Mutating an antibody Fv against a molybdopterin synthase sulfur carrier subunit

The starting design was an antibody Fv set against the molybdopterin synthase sulfur carrier subunit of Brockia lithotrophica. All structures were predicted, and the binding outcomes were computed from them, not measured.

Target: MSASSVRVRLFSAVAERVGAREVEVPYREGITVGEIRSALAERYPEARDLWEVSAFAVDEAYASDEDPVSPGSLVAVIPPVSGG

Starting Fv: VH: DVQLQESGPSLVKPSQTLSLTCSVTGDSVDKNQWSWIRKFPGNRLEYMGFVNEEGLKVYNPSLKSRISITRDTSKNQYYLDLNSVTTEDTATYYCANDNYLYWGQGTLVTVSA VL: DIVLTQSPATLSVTPGNSVSLSCRASQSVGDYLHWYQQKSHESPRLLIKYANQLHSGIPSRFSGSGSGTDFTLSINSVETEDFGMYFCQQSKHAQATFGGGTKLEIK

Predicted complex (target, then binder):
């Protein structure tokens, strides 16, 4: 089975800054949510301020940076809700 | 002004599904983020999950196997379904919008045989 | 999860005096910390957002301070309508967590 990628859905300000609603991060065995966050921050510096403050979800559940991600999972990046 | 109101049964038997409705006025459920939060006896609050304007649903991982949050934009309502309840699910359930600025009044649901 | 620990659990005060309520986070939340008041059988009411921003319509006797892990809600010259529960909530992680609350009661 060949190596694959992790699909990452982007929302709101993150999607606008990146110019896409879905991107991919190269998969490697044992990749964590934190590593996906870091890879996105490196590849998409135009949304730099949002990556650190956004929560991540894996398959419709909130996940911590230490959580591993499977190649078939769908990751969502959820930016903070704007405060007034 | 935005108002949220919870409705549904006040008593649910163990192993059944707890189903609640949040009716929203003054805003549209197809915009922004709409959440469910519950308060246990003893005042502990637990965030349960949300549905947002694009239909994304994200849940507390402790509830993932049992929870569903859905919406009906034509009725301007969103819903909580919590399957396989036990007495530990007895709580006051609140619906709330973005940044928890507007909360419903809360509805007590008791899980008891 | 980010754990918020509020202290004291109960605070007794004579109206007219001032009090401070503490919220401590298990890891830094920056300024993403909010304060709510909740009276019996009512929904929570937002008081302070982003550590120190007074929400519209909230009396100026309420103020917030702190950043990172240590936060304080201050009530200057407590009024009888202020008695009830106070919760902190963090939004650094979109999965909100709440403190256990401080009960403010009449001395």

Numbering runs sequentially along each chain. Heavy-chain CDR-H2 lay across target F11, I78 and the stretch from A57 to Y62. Target Y62 was ringed by heavy-chain Y47, F50 and V58 and light-chain H93, A94 and Q95. CDR-H3 and CDR-L2 met the target's C-terminal tail, V81 to G84.

The first round changed A to P at light-chain position 94, in CDR-L3, and predicted binding was about the same. Alanine had touched target Y62, and proline also reached A55 and I78. However, heavy-chain F50 lost target I78 and heavy-chain L56 lost target A76, so gains and losses may have cancelled. Alanine stayed.

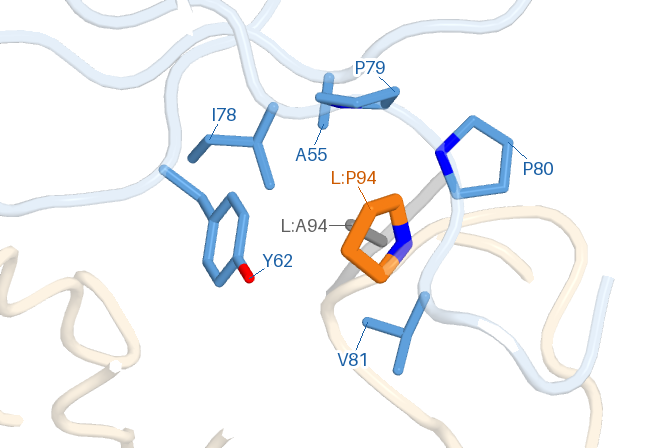
Light-chain A to P at position 94 near target A55, Y62 and I78, with the old side chain gray, the new one orange and target residues blue. In every panel, a dashed line is a polar contact in that particular model; the description keeps to bonds found in a majority of the models.

Next came Q to L at light-chain position 53, in CDR-L2, with no net effect on modelled binding. Glutamine had only grazed target G84 and leucine made no lasting contact, so little seemed to be at stake. The mutation was dropped.

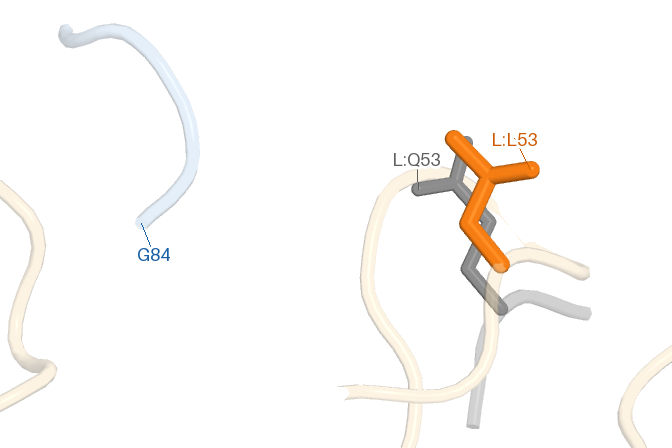
Light-chain Q to L at position 53, with target G84.

The effect of G to R at light-chain position 30, in CDR-L1, was that predicted binding got stronger. Glycine had made no steady contact, while arginine brushed target E52 and V53. A positive charge near this acidic helix may have helped, though such faint contact is a thin explanation. This became the running best.

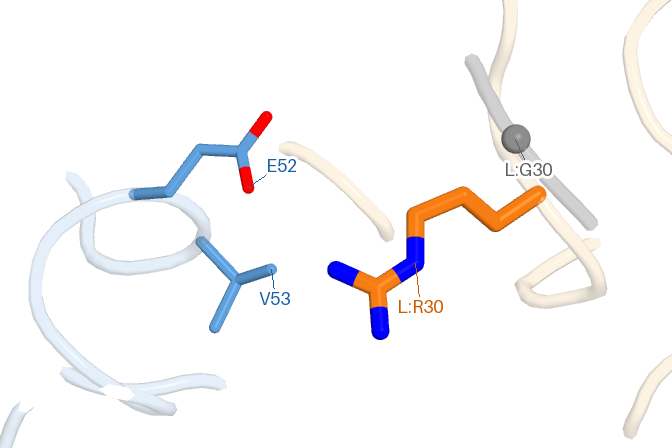
Light-chain G to R at position 30, with target E52 and V53.

With V to A at heavy-chain position 58, the Fv was predicted to bind worse. This CDR-H2 valine had nestled against target A57, Y62 and I78, and alanine kept only Y62. Heavy-chain K57 picked up target E60, but that apparently could not replace the lost hydrophobic packing. Valine stayed.

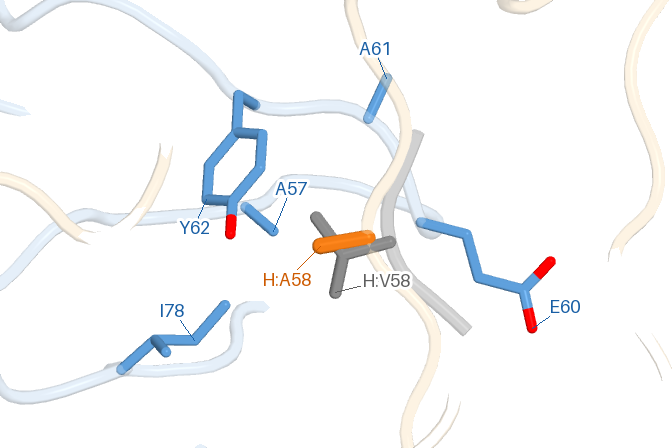
Heavy-chain V to A at position 58, with target A57, Y62 and I78.

Next door, Y to F at heavy-chain position 59 had a neutral influence on predicted binding. Both residues leaned on target E60 and made backbone-to-backbone hydrogen bonds with E60 and Y62, which need no side-chain hydroxyl. Light-chain R30 also settled against target V53, but the running best did not change.

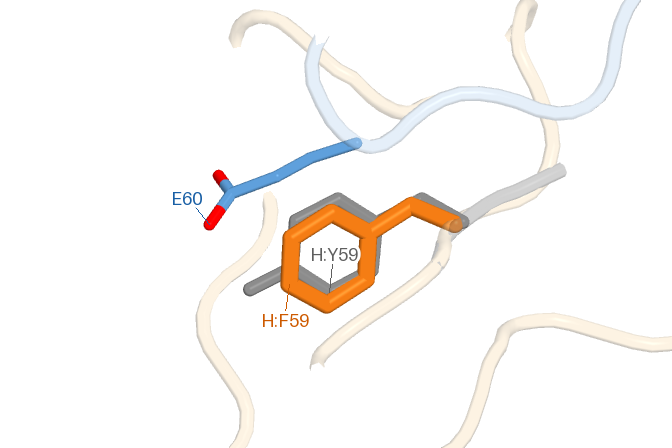
Heavy-chain Y to F at position 59, with target E60.

In the variant with A to G at light-chain position 94, computed binding was far stronger than in the running best. Alanine had rested on target Y62, whereas glycine only skimmed A55 and Y62. Elsewhere, heavy-chain N99 gained contact with target V81, and light-chain Y32 with target P80. Glycine's small size and backbone freedom, which neither alanine nor proline offers, may have let the Fv seat better. It was carried forward.

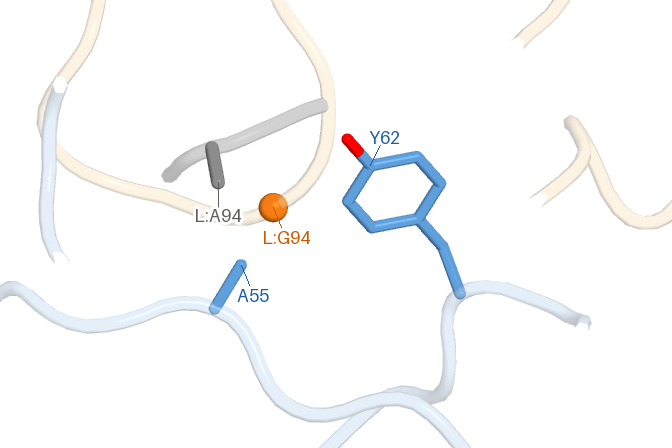
Light-chain A to G at position 94 beside target A55 and Y62, with the old binder laid onto the new pose.

As for V to M at heavy-chain position 58, predicted binding suffered badly. Valine had fitted among target A57, A61, Y62 and I78, but the methionine variant could not be placed reliably, leaving no contacts to read. Taken with the alanine result, this suggests a snug site suited to a short, branched side chain. Valine stayed.

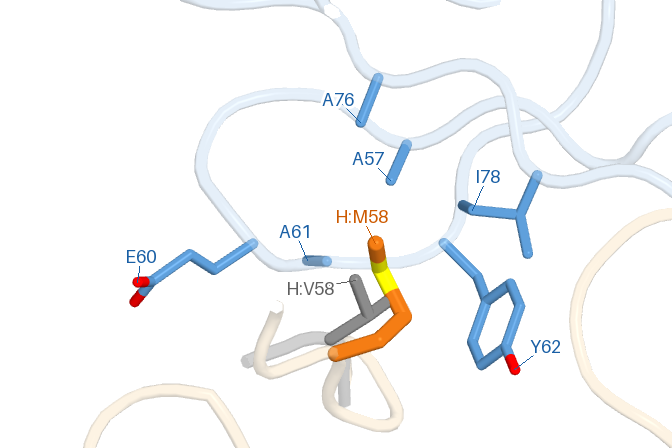
Heavy-chain V to M at position 58, with target A57, A61, Y62 and I78.

One round combined L to D at heavy-chain position 56, H to N at light-chain position 34 and G to F at light-chain position 94. Modelled binding was severely impaired. The aspartate kept leucine's contact with target F11 and added a salt bridge to R9, while heavy-chain F50 gained F11 and heavy-chain E54 lost it. Neither residue at light-chain 34 engaged the target. The phenylalanine lay against target A63 and S64, instead of glycine's A55 and Y62. Bulk there, or charge beside hydrophobic F11, could have hurt, but the causes cannot be separated. None was kept.

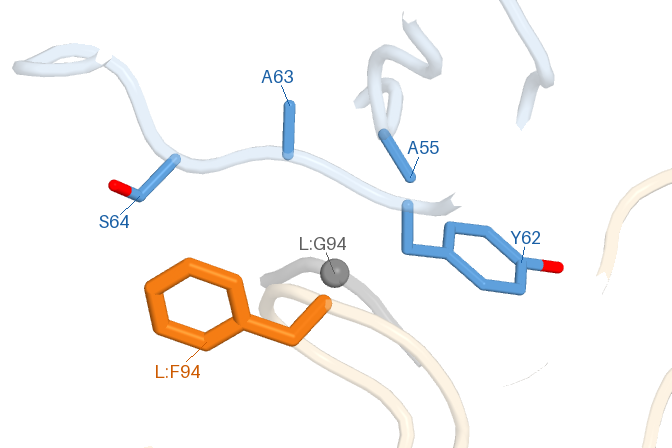
Light-chain G to F at position 94, with target A55, Y62, A63 and S64.

After N to D at heavy-chain position 99, in CDR-H3, binding was expected to be neither stronger nor weaker. Asparagine had sat against target V81, and the similarly sized aspartate touched it more lightly, apparently at little cost. Asparagine stayed.

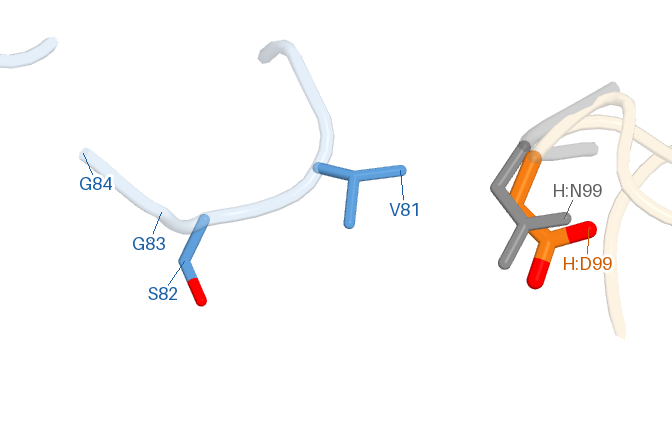
Heavy-chain N to D at position 99, with target V81 to G84.

With three heavy-chain mutations, V to Q at position 58, D to F at position 98 and N to R at position 99, the Fv was predicted to bind far worse. Valine had filled its site by target Y62, D98 had grazed target V81 and N99 had rested on it. The variant gave no trustworthy pose. Losing valine is a plausible cause, given the earlier rounds, but the larger CDR-H3 residues may have contributed. All were dropped.

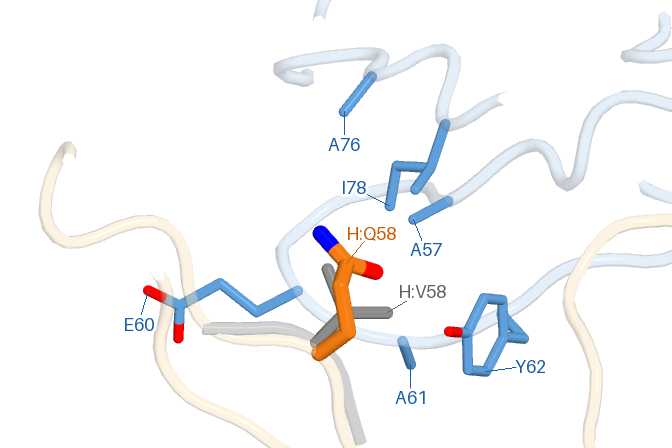
Heavy-chain V to Q at position 58, with target A57, A61, Y62 and I78.

In CDR-H3, Y to M at heavy-chain position 100 neither favored nor disfavored modelled binding. Tyrosine had just reached target G84 and methionine held no contact, so there was probably little to lose. Tyrosine stayed.

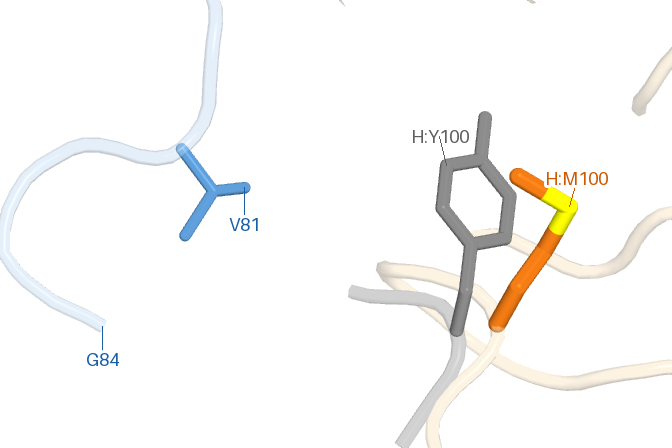
Heavy-chain Y to M at position 100, with target V81 and G84.

In the light-chain variant with Y to F at position 32, H to R at position 93 and Q to L at position 95, predicted binding was stronger than in the running best. F32 kept tyrosine's contacts with target V53 and P80, and L95 kept glutamine's with target Y62, both offering less polar surfaces to these hydrophobic partners. H93 had by then no steady contact. R93 formed salt bridges with target E52 and D65, hydrogen-bonded to the backbone of E52 and V53, and lay along S54 and R37, despite the latter's like charge.

Elsewhere, light-chain K92 gained a salt bridge to target E52, light-chain G94 a backbone hydrogen bond to target Y62, and heavy-chain L56 contact with target I78. The arginine changed contacts most visibly, but no mutation was tested alone, so the credit belongs to the set. All three were carried forward.

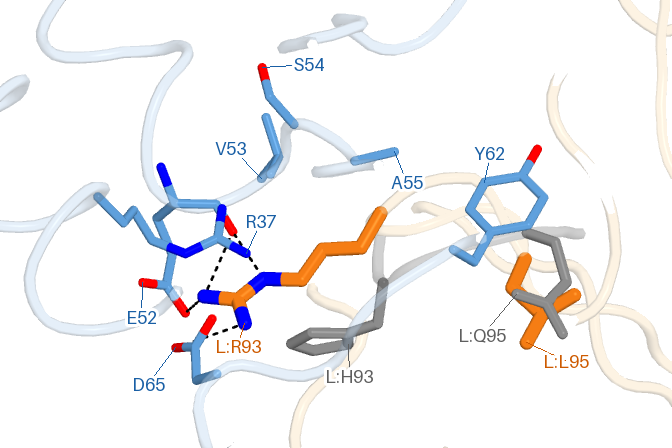
Light-chain H to R at position 93 and Q to L at position 95, with target R37, E52, V53, Y62 and D65.

For Y to T at heavy-chain position 100, computed binding was essentially unaffected. Tyrosine now lay against target G83, and threonine gave that up. As with methionine, the ring seemed dispensable, though the running best kept it.

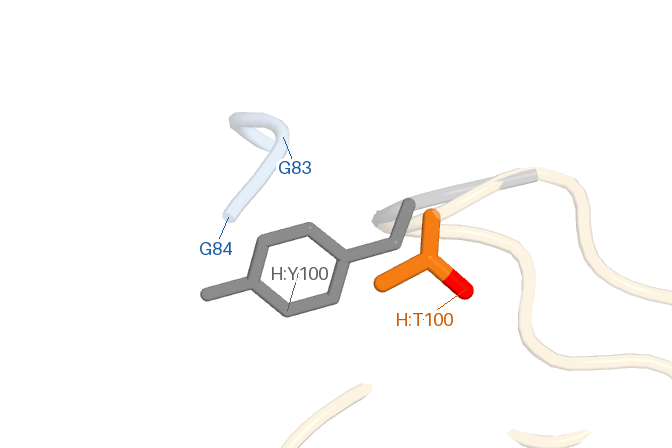
Heavy-chain Y to T at position 100, with target G83 and G84.

Another round made Y to F at light-chain position 50, in CDR-L2, with no net effect on predicted binding. Tyrosine's slight touch on target V81 disappeared, suggesting that neither it nor the hydroxyl mattered much. Tyrosine stayed.

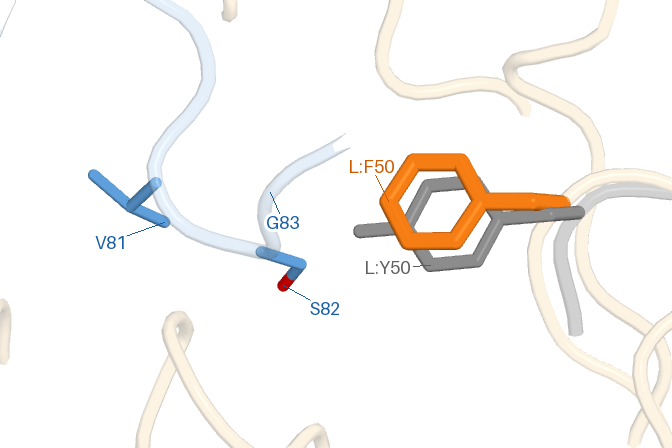
Light-chain Y to F at position 50, with target V81, S82 and G83.

The expected effect of Y to T at light-chain position 50 was binding of about the same strength. Threonine also lost the faint contact with target V81, so even the aromatic ring appeared unnecessary. The mutation was not kept.

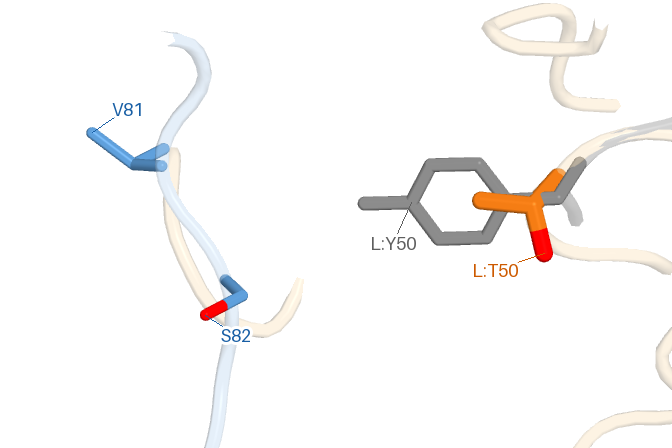
Light-chain Y to T at position 50, with target V81 and S82.

The best design overall had a confidently modelled interface and was predicted to bind far better than the start. All its mutations were in the light chain: G to R at position 30, Y to F at 32, H to R at 93, A to G at 94 and Q to L at 95.

Final Fv: VH: DVQLQESGPSLVKPSQTLSLTCSVTGDSVDKNQWSWIRKFPGNRLEYMGFVNEEGLKVYNPSLKSRISITRDTSKNQYYLDLNSVTTEDTATYYCANDNYLYWGQGTLVTVSA VL: DIVLTQSPATLSVTPGNSVSLSCRASQSVRDFLHWYQQKSHESPRLLIKYANQLHSGIPSRFSGSGSGTDFTLSINSVETEDFGMYFCQQSKRGLATFGGGTKLEIK

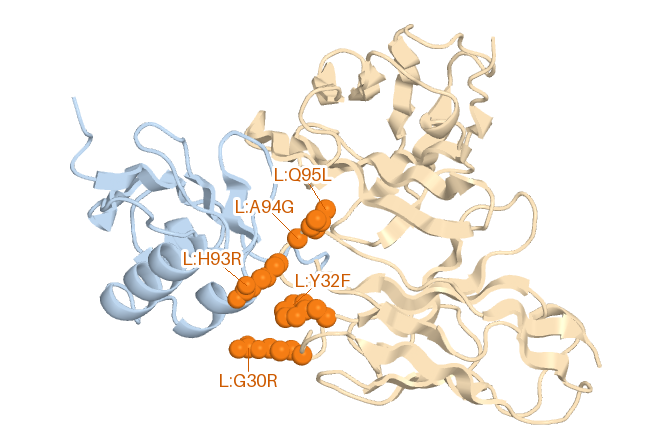
The final complex, with the target pale blue, the binder pale orange and side chains that differ from the start as orange spheres.

For this target, the predictions favor close hydrophobic packing around Y62 and I78. That means valine at heavy-chain 58, supported by heavy-chain Y47, F50 and L56, with backbone hydrogen bonds from heavy-chain 59 and glycine at light-chain 94. They also favor positive side chains toward target E52 and D65, as at light-chain 30, 92 and 93, and nonpolar ones at light-chain 32 and 95, although 32, 93 and 95 were only changed together.

The predictions argue against shrinking or lengthening heavy-chain 58 and, less certainly, against bulk at light-chain 94 or an acid at heavy-chain 56. Single mutations facing the target's tail, at heavy-chain 99 and 100 and light-chain 50 and 53, made little computed difference.